Designing a minibinder against Salmonella uridine phosphorylase

The binder covers a patch of Salmonella uridine phosphorylase where loops and short strands form a hollow bordered by helices. Aromatic and aliphatic side chains line much of this surface, with charged groups among them. All structures here are computer models, and every effect on binding is predicted from them rather than measured.

Target sequence: MQPHIRLNTSMTCAKYALLPGDPGRVDRIARFLDKAKILGQNREFRAACGWYRGVEIVVLSTGIGGPSTAIAIEELRQVGVNTLIRIGSCGALQDSLALGDVIIAHGAVADDGASKTYAPASYPACADPYLTATLIQQAKQMNISAVCGLVRSHDSFYTDREAELDAEWSARGVLGADMETAALMVVGALRGLRTASLLNVVVAHNGCLESSINHYVQQETLCQQGEERQISLALQAIYFDSLQGEQ

Starting binder, 94 residues: SEELIKELYELLEKLKEVAEEMKEAEDREELTEEFRELFAEFMDKFKKVFGPQAEKKVLFGIFYDNPGFSFSDPDDTEDAVDTMKTALNYYKNQ

The binder meets the target through its second and third helices and the loop that follows. Every change is made in the binder, and the starting design is the first lead.

Trial 1. With Phe39His and Leu59Glu, the predicted grip on the target loosens. His39, in helix 2, still lies against target Tyr216. Glu59, in helix 3, keeps the leucine's contacts with target Val203 and Tyr216 and adds a hydrogen bond to His215. That bond may not repay the cost of putting polar groups in a hydrophobic patch.

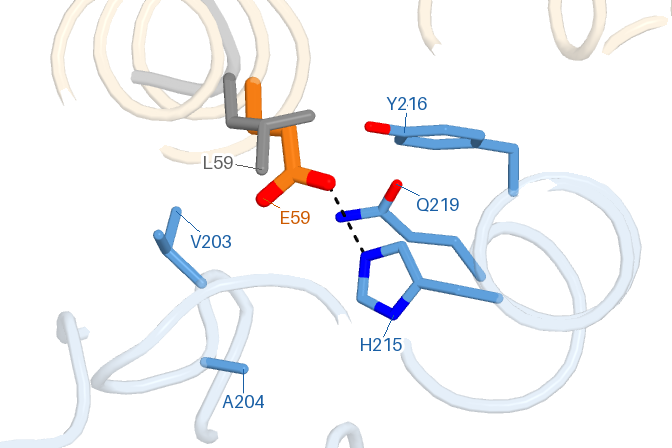
Leu59Glu near target Val203, His215 and Tyr216, with the old side chain gray, the new one orange and target residues blue. Here and below, any dashes link polar atoms that lie close in one sampled model; the text goes by what most predictions agree on, which may be fewer bonds.

Trial 2. Carrying Asp44Thr and Gly68Glu, the binder is predicted to underperform the current lead. Position 44, in helix 2, gives up a hydrogen bond to target Ser211 and packing against Ile213. In the loop, Glu68 forms a salt bridge with target Arg28 but also approaches the like charge of Asp22. Either the lost contacts or the repulsion could be responsible.

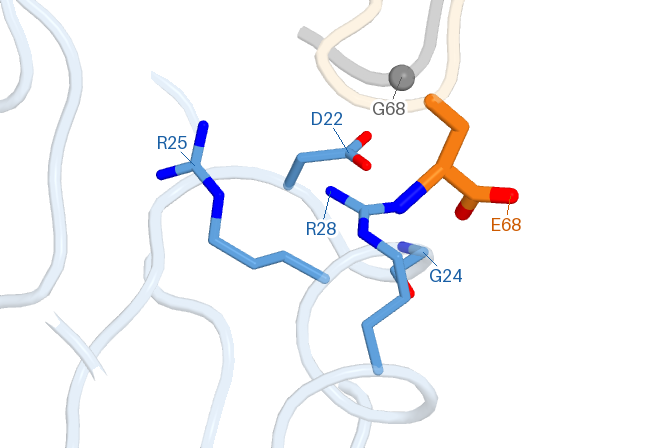
Gly68Glu beside target Asp22, Gly24, Arg25 and Arg28.

Trial 3. Asp65Ser appears to have no effect on predicted binding. The loop aspartate donates its side chain to a hydrogen bond with target Tyr158, whereas the serine finds no lasting partner. That bond therefore seems to contribute little, and the lead stays as it is.

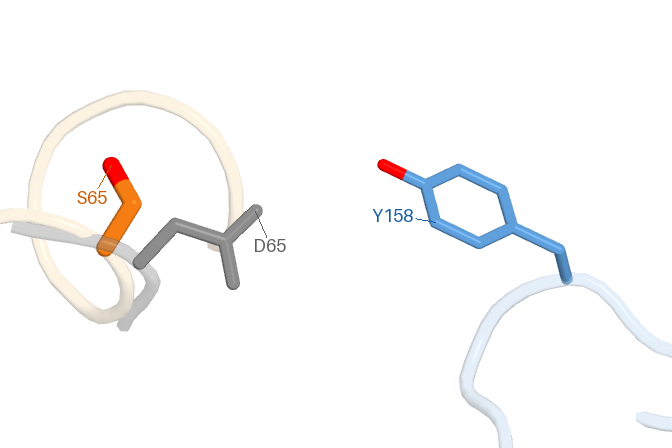
Asp65Ser next to target Tyr158.

Trial 4. For Ala40Leu with Tyr64Glu, the computed effect is strongly unfavorable. The variant cannot be placed reliably, so its contacts are unknown. In the lead, Ala40 of helix 2 sits against target Ile213 and Tyr216, while Tyr64 of helix 3 reaches Ser89, Cys90, Phe157, Met179 and Val202 in the hollow. Crowding at the first site and a charge replacing the ring at the second are both plausible causes.

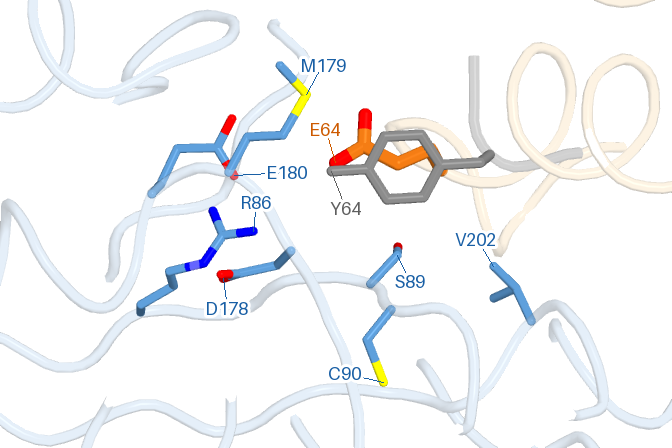
Tyr64Glu among target Arg86, Ser89, Cys90, Met179 and Glu180.

Trial 5. With Ala40Trp and Phe63Ser, the modelled grip loosens sharply, and no trustworthy binding pose emerges. Tryptophan may be too large for the alanine's place, and serine removes a helix 3 ring that rests on target Gln219.

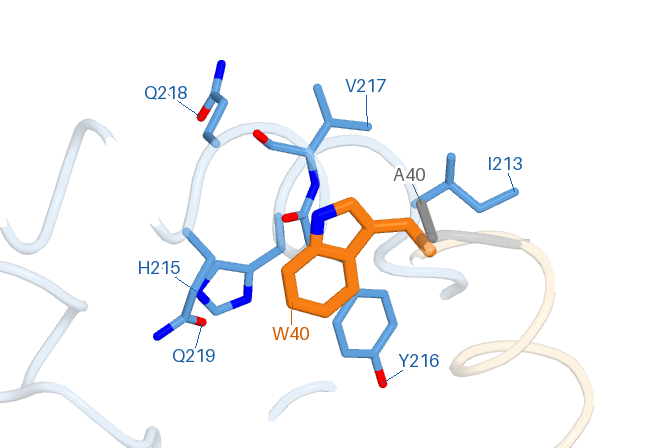
Ala40Trp near target Ile213, Tyr216 and Val217, with the variant superimposed on the earlier design's pose.

Trial 6. The binder with Val49Glu and Phe60Asn falls short of the current lead in the prediction. Position 49, in helix 2, stays clear of the target either way. Phe60, in helix 3, touches target Gly91, Phe157 and Val203, but asparagine retains only Phe157. Lost hydrophobic packing is the likelier cause, though an effect of Glu49 on the binder's fold cannot be excluded.

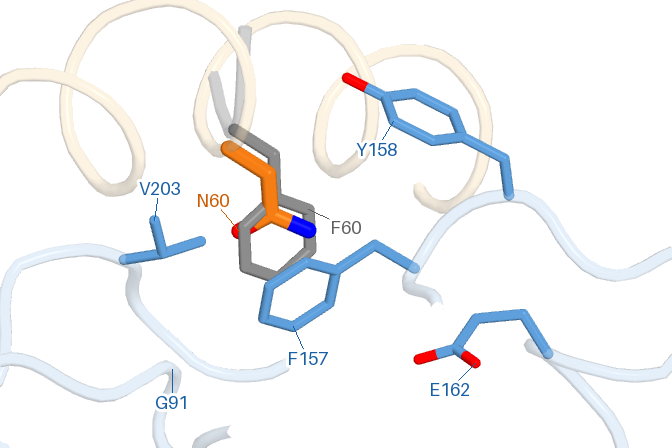
Phe60Asn facing target Gly91, Phe157 and Val203.

Trial 7. Ala40Val with Leu59Phe appears to impair predicted binding severely. Both larger side chains touch more of the target, Val40 adding Ser211 and Phe59 adding Leu209 and Gln219. However, binder Glu55, Phe63 and Tyr64 lose packing against target Tyr216, Gln219 and Cys90, respectively. The extra bulk may shift the helices out of their close fit.

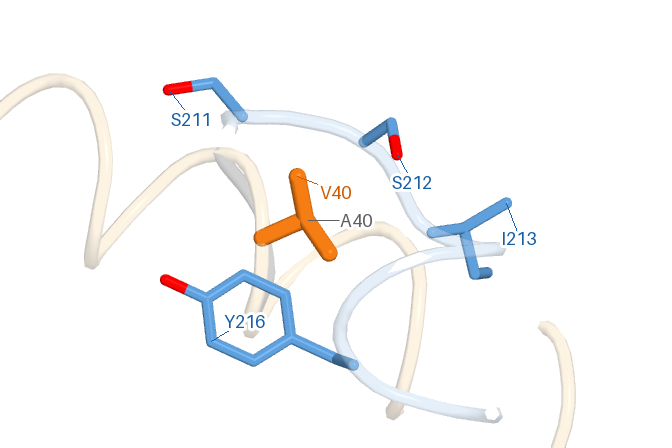
Ala40Val near target Ser211, Ile213 and Tyr216, with the old binder superimposed on the new pose.

Trial 8. For Leu59Tyr alone, the predicted effect is highly unfavorable, and the binder's placement becomes uncertain. Taken with the glutamate and phenylalanine variants, this suggests that the space between target Val203 and Tyr216 suits a nonpolar side chain of about leucine's size.

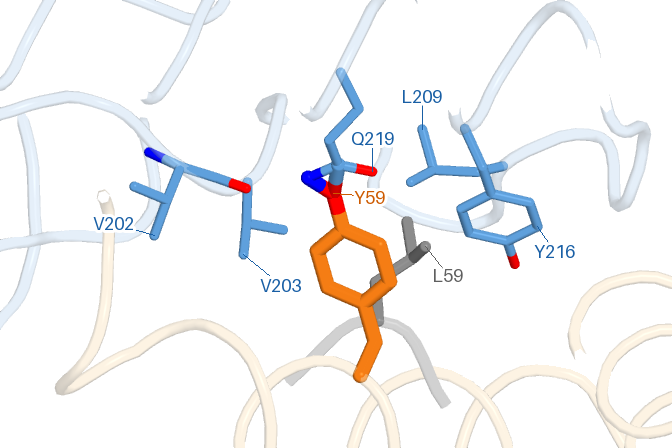
Leu59Tyr among target Val203, Leu209, Tyr216 and Gln219.

Trial 9. With Phe63Tyr and Phe71Met, the predicted grip tightens, and this variant becomes the current lead. Tyr63 extends the phenylalanine's contact with target Gln219 to Val202, Glu220 and Cys223. Met71, in the loop, keeps a backbone hydrogen bond to target Glu220 but not the ring's packing there. Nearby, binder Tyr64 gains a hydrogen bond to target Arg86, and Lys57 a salt bridge with Glu162. The broader fit at 63 may help, but the two changes share the credit.

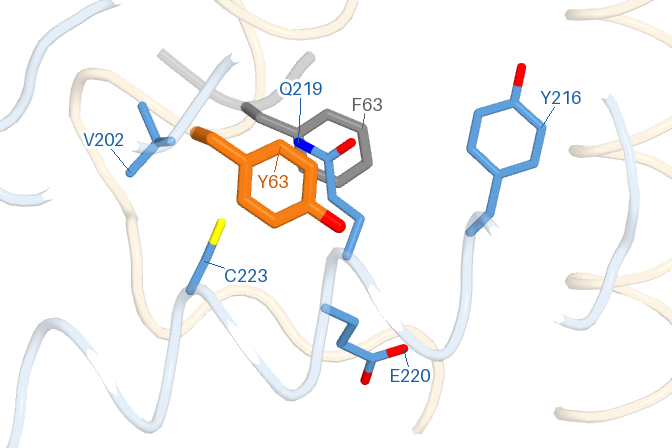
Phe63Tyr against target Val202, Gln219, Glu220 and Cys223.

Trial 10. Given Phe60Trp and Gly68Ser, the binder is expected to outperform the current lead, and both changes carry forward. Trp60 meets the same target residues as the phenylalanine (Cys90, Gly91, Phe157 and Val203), perhaps filling the space more fully. Ser68 keeps the backbone hydrogen bond to target Gln224 and adds a hydrogen bond to Arg28, as binder Asn66 loses its own. Unlike glutamate, serine engages that arginine without bringing a charge toward target Asp22.

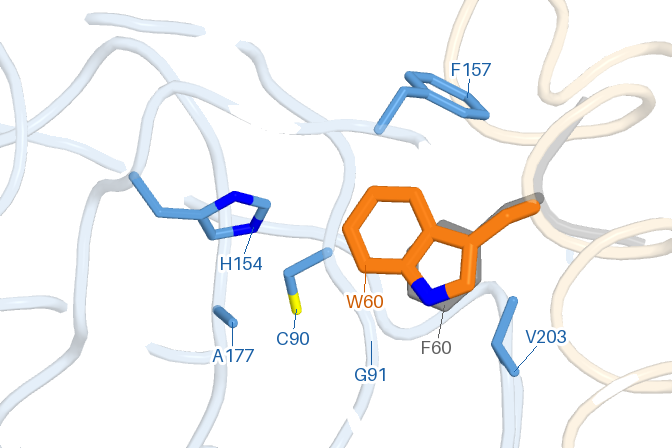
Phe60Trp among target Cys90, Gly91, Phe157 and Val203.

Trial 11. Thr86Phe appears to improve predicted binding and is kept in the lead. From helix 4, the threonine only grazes target Tyr158, whereas the phenylalanine packs against it. Binder Trp60 also trades target Gly91 for Met179. This single change owns the gain, probably by covering the tyrosine with a second aromatic ring.

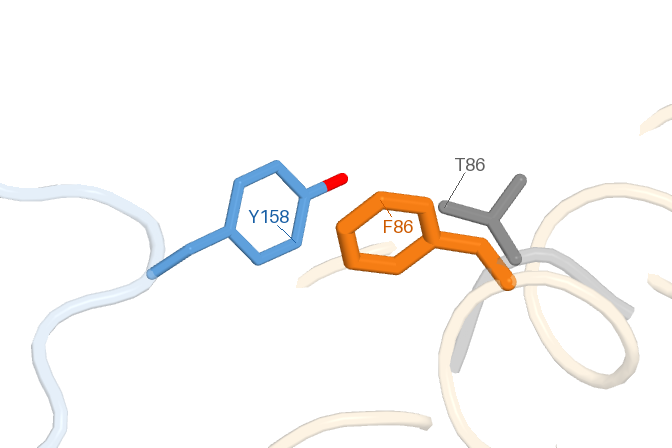
Thr86Phe beside target Tyr158.

Trial 12. For Asp44Glu with Pro67Ala, the modelled effect on binding is strongly unfavorable. Glu44 still touches target Ser211, but binder Lys47 loses its hydrogen bond to that serine. Ala67 contacts target Glu227 in place of the proline's partner, Arg25. These small shifts hardly explain so large a drop, although losing proline may leave the loop too flexible.

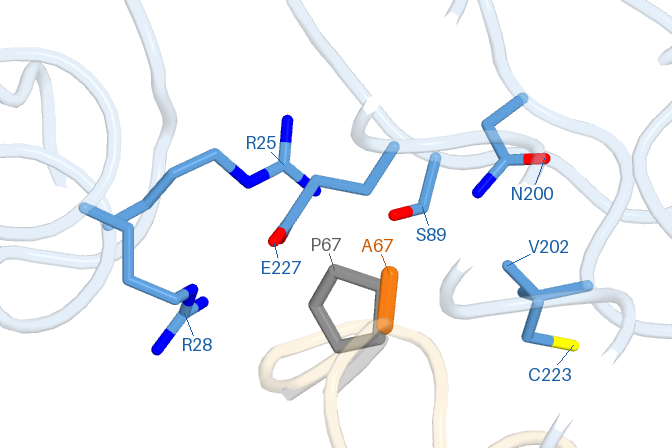
Pro67Ala near target Arg25, Arg28 and Glu227.

Trial 13. With Phe39Ile and Tyr63Phe, the computed grip weakens greatly. Ile39 no longer holds target Tyr216. Phe63 keeps target Val202, Gln219 and Cys223 but misses Glu220. The result fits a preference for phenylalanine at 39 and tyrosine at 63, without showing which matters more.

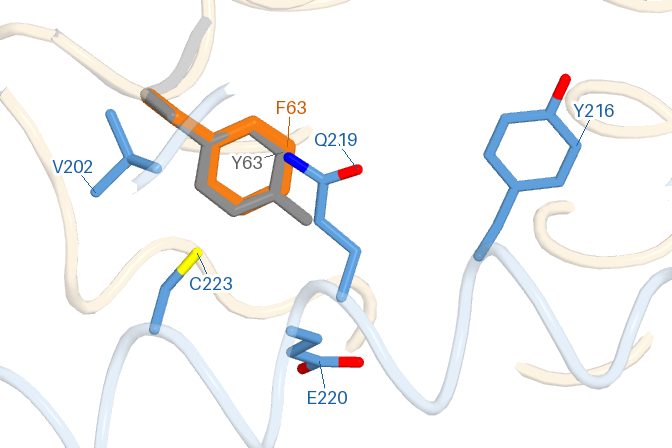
Tyr63Phe beside target Val202, Gln219, Glu220 and Cys223.

Trial 14. The binder bearing Lys57Leu and Met71His is predicted to trail the current lead. Leu57, in helix 3, packs against target Phe157 and Tyr158 but forfeits the salt bridge with Glu162. His71 adds a hydrogen bond to target Glu220 and a contact with Tyr216. The lost charge pair may outweigh these additions.

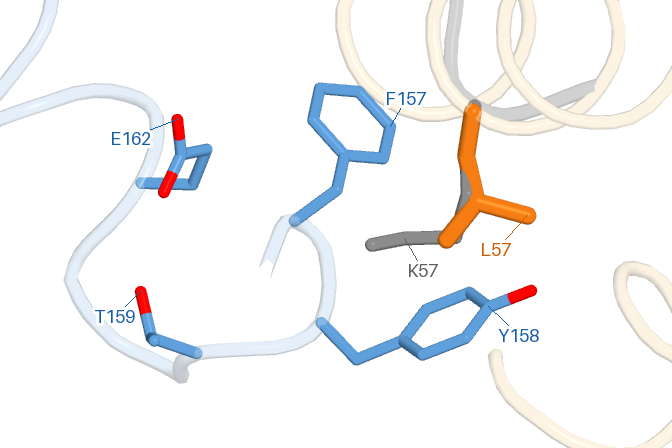
Lys57Leu near target Phe157, Tyr158 and Glu162.

Trial 15. Tyr64His with Ser70Asp appears to weaken predicted binding. In the lead, binder Tyr64 hydrogen-bonds to target Arg86, Glu180 and the backbone of Met179. The shorter histidine loses all three bonds, though it still touches target Phe157. In the loop, Asp70 puts a negative charge near target Glu220, where serine makes only a glancing contact. Both changes plausibly contribute.

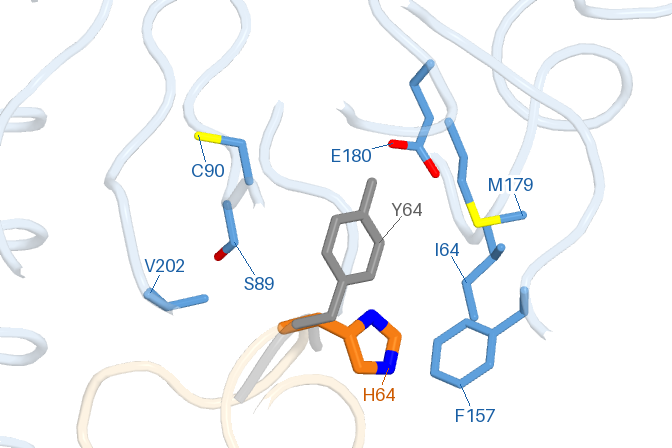
Tyr64His among target Ser89, Phe157, Met179 and Glu180.

Trial 16. For Asp44Tyr with Lys47Met, the predicted effect is neutral, and the lead is unchanged. Tyr44 touches target Ser211 as the aspartate does. Met47, in helix 2, exchanges hydrogen bonds to target Ser211 and the Cys208 backbone for packing against Leu209. This edge seems to accept either polar or nonpolar contacts, unless the two changes offset each other.

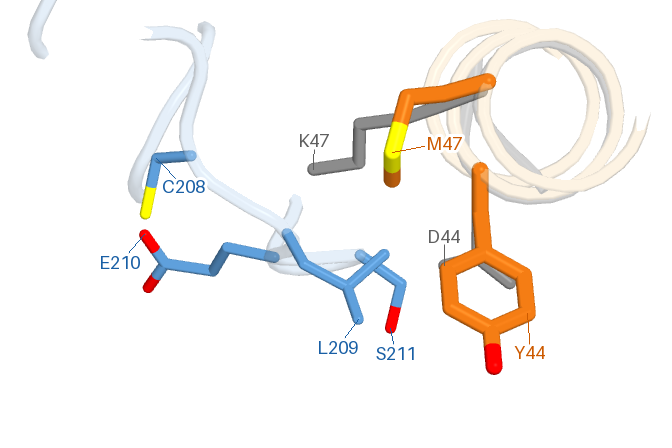
Lys47Met and Asp44Tyr along target Cys208, Leu209, Glu210 and Ser211.

Trial 17. With Asp65Asn and Phe86Ser, the predicted grip loosens. Asn65 keeps its contacts with target Asp22 and Ile64 while removing a like-charge pairing with Asp22. Ser86 scarcely reaches target Tyr158. Since position 65 tolerates serine in trial 3 and Phe86 helps by itself in trial 11, the missing ring is the likelier cause.

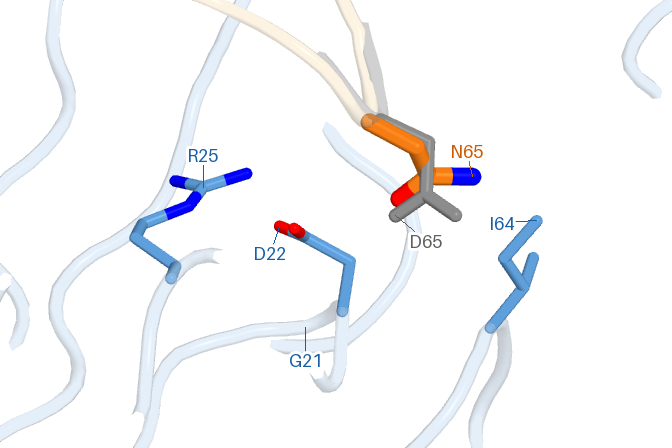
Asp65Asn near target Asp22, Arg25 and Ile64.

The best design overall comes from trial 11 and carries Phe60Trp, Phe63Tyr, Gly68Ser, Phe71Met and Thr86Phe. Its modelled interface is confident, and it is predicted to bind far better than the starting design.

Final binder: SEELIKELYELLEKLKEVAEEMKEAEDREELTEEFRELFAEFMDKFKKVFGPQAEKKVLWGIYYDNPSFSMSDPDDTEDAVDTMKFALNYYKNQ

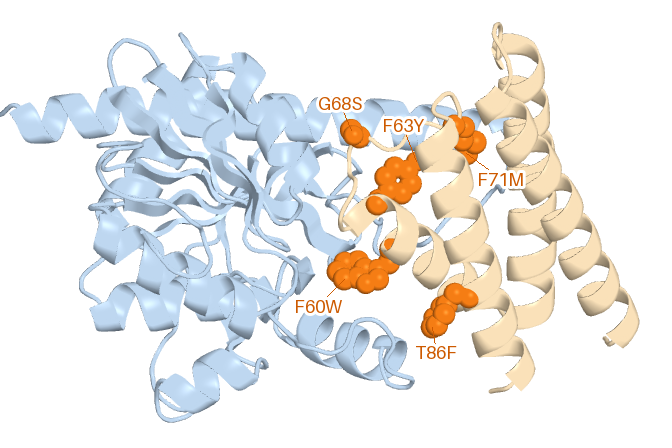
The final complex, with the target pale blue, the binder pale orange and side chains that differ from the start as orange spheres.

The predictions favor a binder that fills the hollow with aromatics from helix 3. Trp60 lies against target Phe157 and Val203, Tyr63 against Val202 and Cys223, and Tyr64 is long enough to bond with Arg86 and Glu180. Binder Phe86 extends the interface over target Tyr158. Around target Tyr216, close fit seems to matter more than size, favoring Phe39, a small Ala40 and an aliphatic Leu59. At the rim, the favored design has Lys57 opposite target Glu162, a neutral Ser68 at Arg28, Pro67 against Arg25, and Met71 with its backbone bonded to Glu220.

The models argue against extra bulk at binder positions 40 and 59, smaller or charged replacements for the interface rings, and new acids near target Asp22 or Glu220. Positions 47 and 65 look more tolerant, while results at 44 are mixed. Most of these preferences rest on paired changes, and only the gain from Phe86, the penalty for Tyr59 and the neutrality of Ser65 are seen in isolation.